Q: A lone arginine stands among the nonpolar and acidic residues of a site on gamma-glutamylcyclotransferase from Gammaproteobacteria. This target reads: MLLDNRLFVYGTLAPNQPNARILAPLAGNWQPATVIGTVHPEGWGATMGYPAIKLIGTDSVKGFLLESPDLPAFWDELDEFEGADYRRVEVTAYPENGDAVQSFIYALNDQR

The starting 63-residue minibinder reads: QKSEKEERIERKKEIAKRFLEFNPDVFESFFKNGSLDSFSDEDKDLIIFFLRLLFSILYEESQ

Here is the predicted structure of the unmutated complex.
Amino acid sequence: MLLDNRLFVYGTLAPNQPNARILAPLAGNWQPATVIGTVHPEGWGATMGYPAIKLIGTDSVKGFLLESPDLPAFWDELDEFEGADYRRVEVTAYPENGDAVQSFIYALNDQR
Amino acid sequence: QKSEKEERIERKKEIAKRFLEFNPDVFESFFKNGSLDSFSDEDKDLIIFFLRLLFSILYEESQ
Repeated sequence: MLLDNRLFVYGTLAPNQPNARILAPLAGNWQPATVIGTVHPEGWGATMGYPAIKLIGTDSVKGFLLESPDLPAFWDELDEFEGADYRRVEVTAYPENGDAVQSFIYALNDQR
Repeated sequence: QKSEKEERIERKKEIAKRFLEFNPDVFESFFKNGSLDSFSDEDKDLIIFFLRLLFSILYEESQ
């Protein structure tokens, strides 16, 4: 339930980014947070200008955690928007002012 | 089952209304012109996402 209400964003969907208006209509709250992983600014598929994260390594990746009761009704549309190059998976998010929580994230499909 | 589907559809409709409320100038321009050619990439992404949301609502109701 709580997992299904959380999305960590680090790219174009984040606040003040080109596609922030996709998530803005959802009710809930935003807070700065981090996840552990590696950002690939030029990764395979990044030719469309989308940053990509892999959940390996030990780097801290800054982003934002959305907590919204609207997300369960919105996942199908978000999955379609992110497309086949990304997969929705679980990640531990570390809010700046709170305890770690489980969240969803769109990470690079790591078929490599 | 049906109750969960009906609740999901209603929630999507409320979200769709908020898209229009939050972005009135973009959607007013789109509805008046009906073409994506003059819109920025950001505005196109928003419009296309909204249209897909509307399609999903209508498709689910038709099932």

How should I take your answers?

A: Every structure is modelled, so every effect on binding is a prediction rather than a measurement. Each step mutates the best design so far, beginning with this binder, which docks through helices 1 and 3.

Q: Binder K12 touches target A73 and pairs with E77, while binder V26 grazes the target's arginine, R21. Which way does predicted affinity move with K12L+V26Y?

A: Downward. L12 keeps target A73 but loses the salt bridge, and Y26 adds nothing. Removing a positive charge probably hurts, even though binder R8 picks up target D76 and E77.

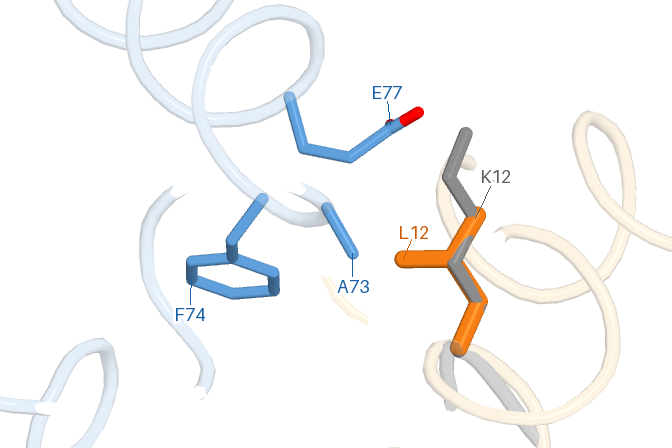
K12L is shown with the old side chain gray, the new one orange, and target A73, F74 and E77 blue. Only one of the repeated predictions is pictured each time, with dashes for its possible hydrogen bonds; only those that persist from model to model count as bonds in the text.

Q: Binder N23 brushes target R21, D45 meets target N19 and F81, and S56, like K12, engages target E77. In the model, does K12H+N23Q+D45I+S56K tighten or loosen the complex?

A: It loosens it. H12 and Q23 form hydrogen bonds, and K56 pairs with target E77 and E80. Losing the K12 salt bridge, the bond to target N19 and some nonpolar packing may outweigh those gains.

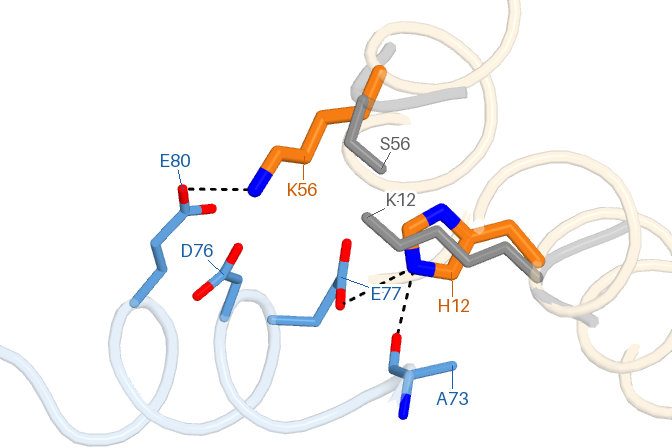
K12H and S56K appear with target A73, D76, E77 and E80.

Q: Binder R11 contacts target P69, D70 and A73, and F22 lies against target A24 and P25. My colleague expects R11N+F22L to bind more poorly. Does it?

A: No, it is predicted to bind more strongly, and both mutations carry forward. N11 trades a salt bridge to target D70 for a hydrogen bond, and L22 keeps the same partners. These contacts don't explain the gain.

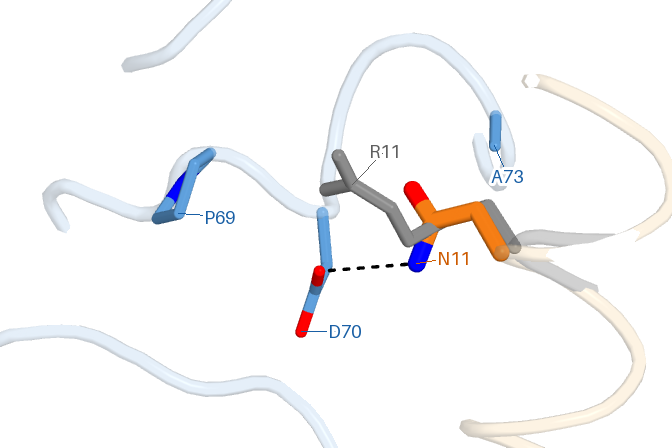
R11N appears with target P69, D70 and A73.

Q: Binder L46 rests on target R21, and K12 still pairs with target E77. Does K12W+L46Y do anything to binding?

A: Yes, it greatly weakens predicted binding, leaving no reliable pose. Either bulky ring may fit badly.

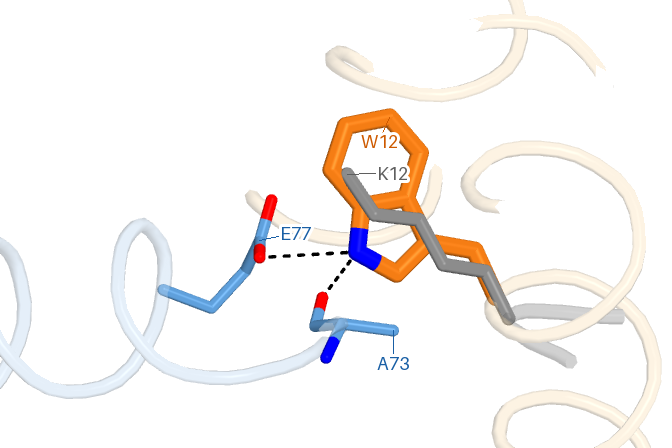
K12W appears with target A73 and E77.

Q: Binder F19 touches target I22, P25 and F74, and F49 nestles among target I22, F74, E77, L78 and F81. Binder D43 pairs with target R21, and L53 touches target E77. True or false: F19E+D43N+F49H+L53F weakens predicted binding.

A: True, by a lot, and the model cannot place the binder with confidence. Putting polar groups against a nonpolar patch is a plausible cause, though no mutation is isolated.

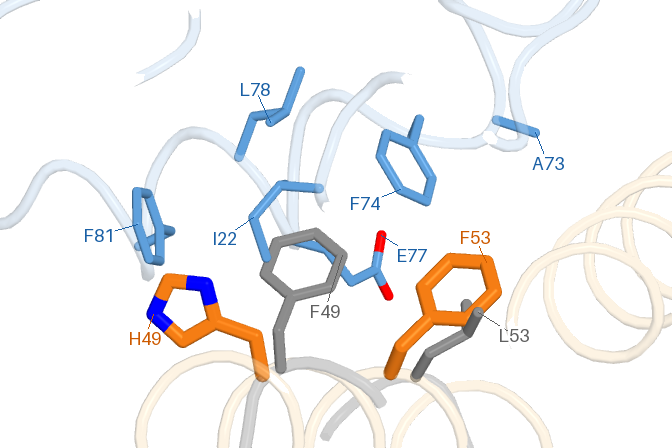
F49H and L53F, laid onto the earlier design's pose, appear with target I22, F74, E77, L78 and F81.

Q: Binder K12 and L53 both meet target E77. Where does predicted affinity go with K12R+L53K?

A: Sharply downward. Both new residues form salt bridges with target E77, but binder N11 loses its bond to target D70. Burying the charge of K53 against target F74 may be costly.

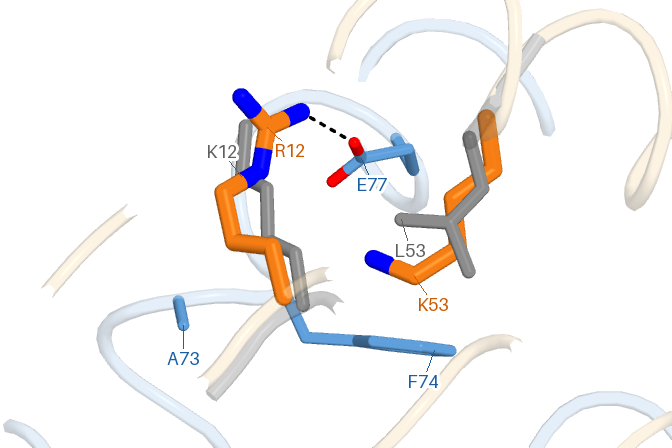
L53K and K12R appear with target A73, F74 and E77.

Q: Binder E42 touches target P18 and bonds through its backbone to target R21, while F19 covers the nonpolar patch. Does F19I+E42K tighten or loosen the modelled complex?

A: It loosens it greatly. I19 reaches only target P25, and K42 brings a positive charge near target R21, so repulsion probably contributes.

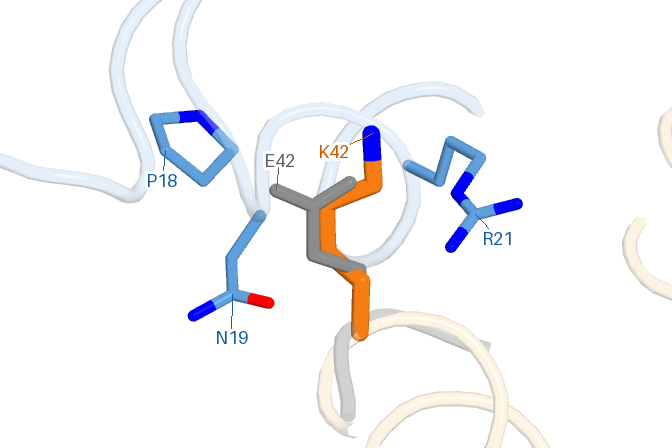
E42K appears with target P18, N19 and R21.

Q: Binder R18 bonds to the backbone of target P25 and pairs with D70, while binder R52 pairs with target E80. Is R18H+R52L a poorer binder, as my colleague thinks?

A: Yes, far poorer in the prediction. H18 still holds target P25 and L52 touches target E80, but both salt bridges vanish, which likely matters on this acidic surface.

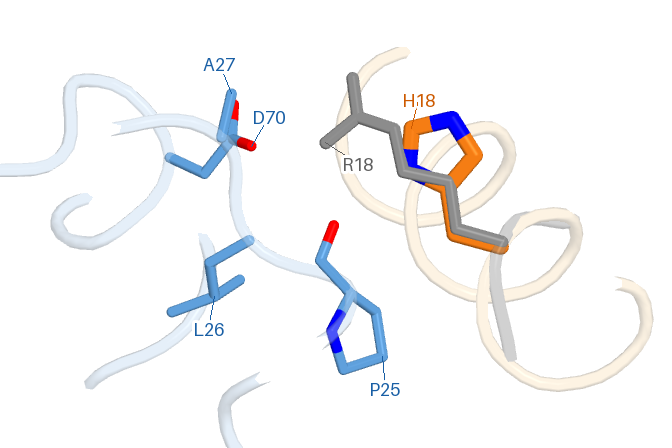
R18H appears with target P25, L26, A27 and D70.

Q: Binder I15 leans on target D70 and F74, one turn from F19 on the nonpolar patch. Does I15L+F19V affect binding at all?

A: Yes, predicted binding weakens. L15 adds target P25 and L26, while V19 retains only P25. Valine, like isoleucine, branches near the backbone and may suit this helical position poorly.

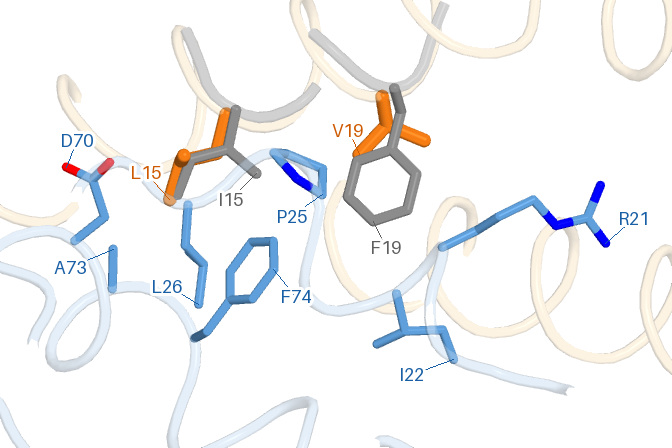
I15L and F19V appear with target I22, P25, L26, D70 and F74.

Q: Binder L22 covers target A24 and P25, and D45 now touches only target F81. True or false: L22A+D45N makes a weaker binder.

A: False; predicted binding barely shifts, and neither mutation is kept. A22 loses steady contact while N45 hydrogen-bonds to target N19, so the effects may cancel.

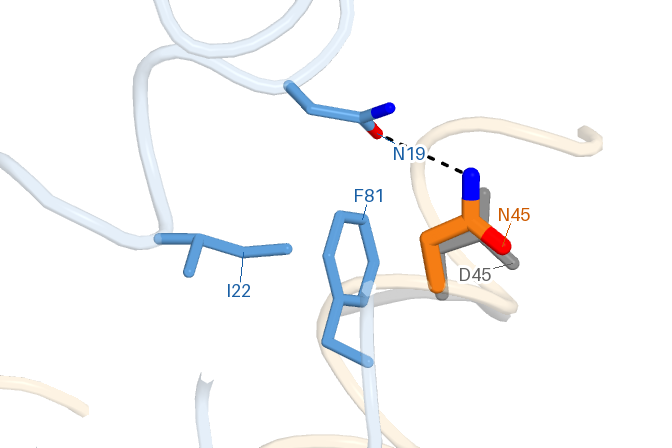
D45N appears with target N19, I22 and F81.

Q: Binder F49 sits in the nonpolar patch, and R52 pairs with target E80. Which way does computed affinity move with F49W+R52L?

A: Steeply downward. Neither W49 nor binder F19 reaches target F74, and L52 cannot form the salt bridge. The larger ring may disturb packing, but the lost charge could equally be responsible.

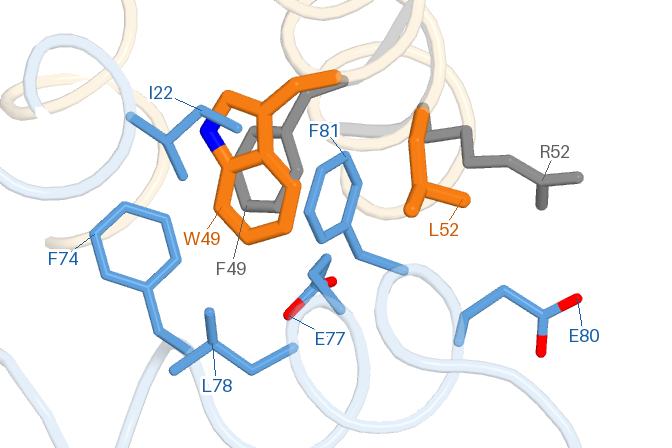
F49W and R52L appear with target I22, F74, E77, E80 and F81.

Q: Binder K12 pairs with target E77, and L22 rests on target A24 and P25. Does K12E+L22F tighten or loosen the modelled complex?

A: It loosens it greatly. F22 keeps the same partners, while E12 loses the salt bridge. An acid facing an acidic helix probably hurts, though undoing F22L may contribute.

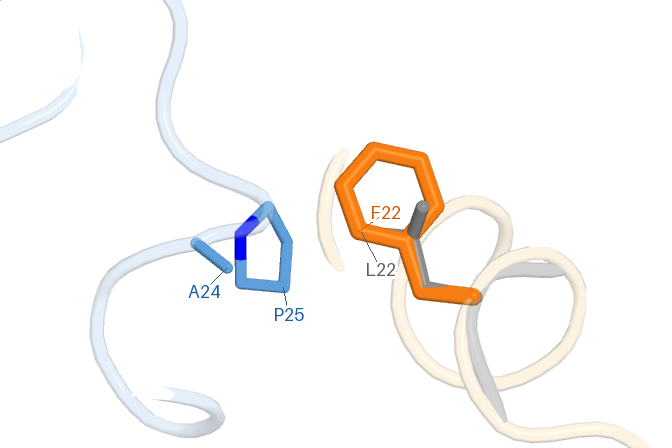
L22F appears with target A24 and P25.

Q: Binder L46 lies along target R21, and R52 holds target E80. My colleague suspects L46D+R52H binds more poorly. What is your opinion?

A: The prediction agrees, by a wide margin. D46 gains a salt bridge to target R21, but H52 loses the one to target E80, and contacts with target F74, L78 and F81 thin out. The new charge pair apparently cannot repay those losses.

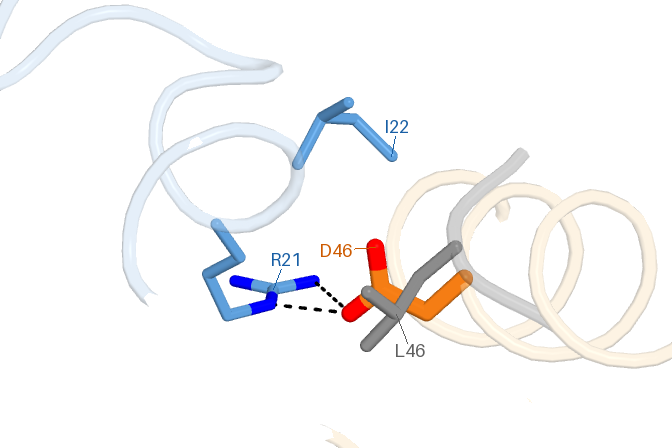
L46D appears with target R21 and I22.

Q: Binder F19 touches target I22, P25 and F74, and L22 touches target A24 and P25. Binder S29 and Y59 make no lasting contact. Does F19M+L22R+S29K+Y59K do anything to binding?

A: Yes, it strengthens predicted binding, and all four carry forward. M19 touches only target P25, R22 keeps its partners, and binder I15 and D45 gain target L26 and N19, respectively. Added positive charge may suit the acidic site. Since M19 loses the same contacts as I19 and V19, those losses alone seem not to explain the earlier setbacks.

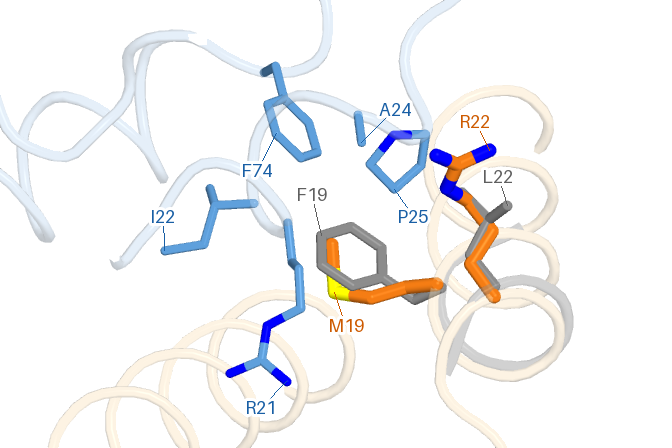
F19M and L22R appear with target I22, A24, P25 and F74.

Q: Binder R22 meets target A24 and P25, L46 target R21, F49 the nonpolar patch, and R52 target E80. True or false: R22F+L46A+F49Y+R52L weakens predicted binding.

A: True, severely, and no dependable pose emerges. Removing two positive charges, shrinking L46 and adding a hydroxyl to F49 could each contribute.

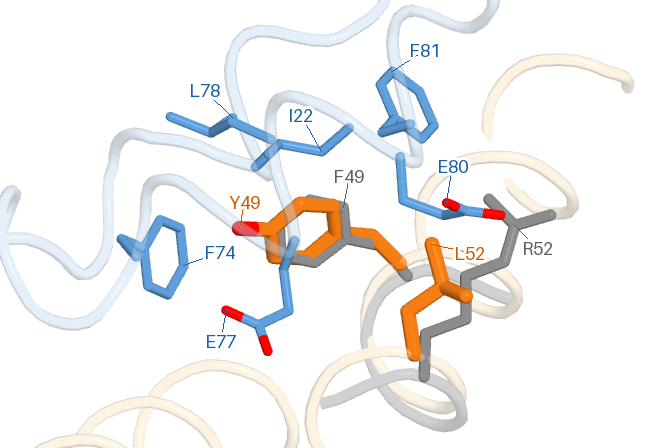
F49Y and R52L appear with target I22, F74, L78, E80 and F81.

Q: Binder D45 contacts target N19 and F81, and L53 touches target F74 and E77. Where does predicted affinity go with D45N+L53F?

A: Upward, and this becomes the best design so far. Both positions keep their partners and binder L46 gains target I22, although binder R8 and N11 lose their contacts. A neutral amide and a larger ring may sit better beside the target's phenylalanines, but the credit cannot be divided.

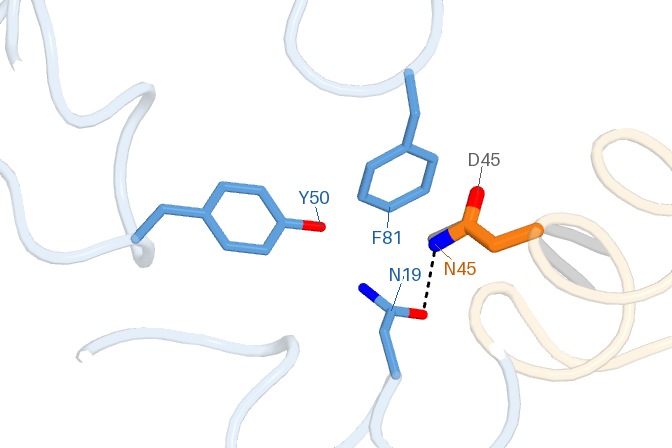
D45N appears with target N19, Y50 and F81.

Q: Binder I15 touches target L26, D70 and F74, and N23, in a loop, skims target R21. Does I15L+N23E tighten or loosen the modelled complex?

A: Neither; it is about the same, and the mutations are dropped. L15 keeps those partners, and E23 forms a salt bridge with target R21, perhaps too exposed to water to add much.

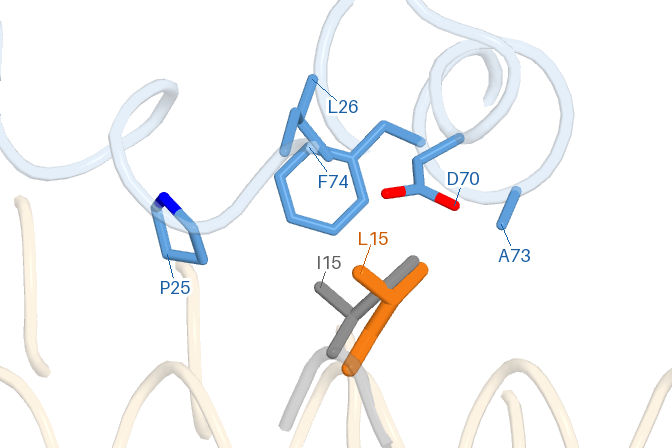
I15L appears with target L26, D70 and F74.

Q: Which design comes out best overall?

A: The one carrying R11N+F19M+F22R+S29K+D45N+L53F+Y59K, predicted to bind far better than the start, with a confidently modelled interface. It reads: QKSEKEERIENKKEIAKRMLERNPDVFEKFFKNGSLDSFSDEDKNLIIFFLRFLFSILKEESQ

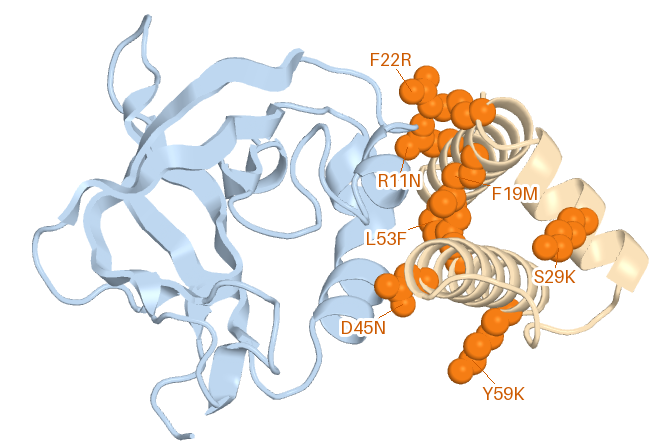
The final complex shows the target pale blue and the binder pale orange, with side chains that differ from the start as orange spheres.

Q: What does this target want from a binder?

A: The predictions favor a nonpolar center, with binder F49 against target I22, F74, L78 and F81, supported by the binder's I15, M19, L46 and F53. Around it, they favor positive binder residues: R18 at target D70, R52 at target E80, and K12 beside target A73, although its salt bridge is absent from the final model. Near target R21 they favor keeping the binder's acidic E42 and D43, with N45 hydrogen-bonding to target N19.

They disfavor charges at binder positions 46 and 53, lysine at 42, isoleucine or valine at 19, and replacing K12, F49 or R52. Mutations always come in groups here, so each preference is an inference, and an extra salt bridge is no guarantee of better predicted binding.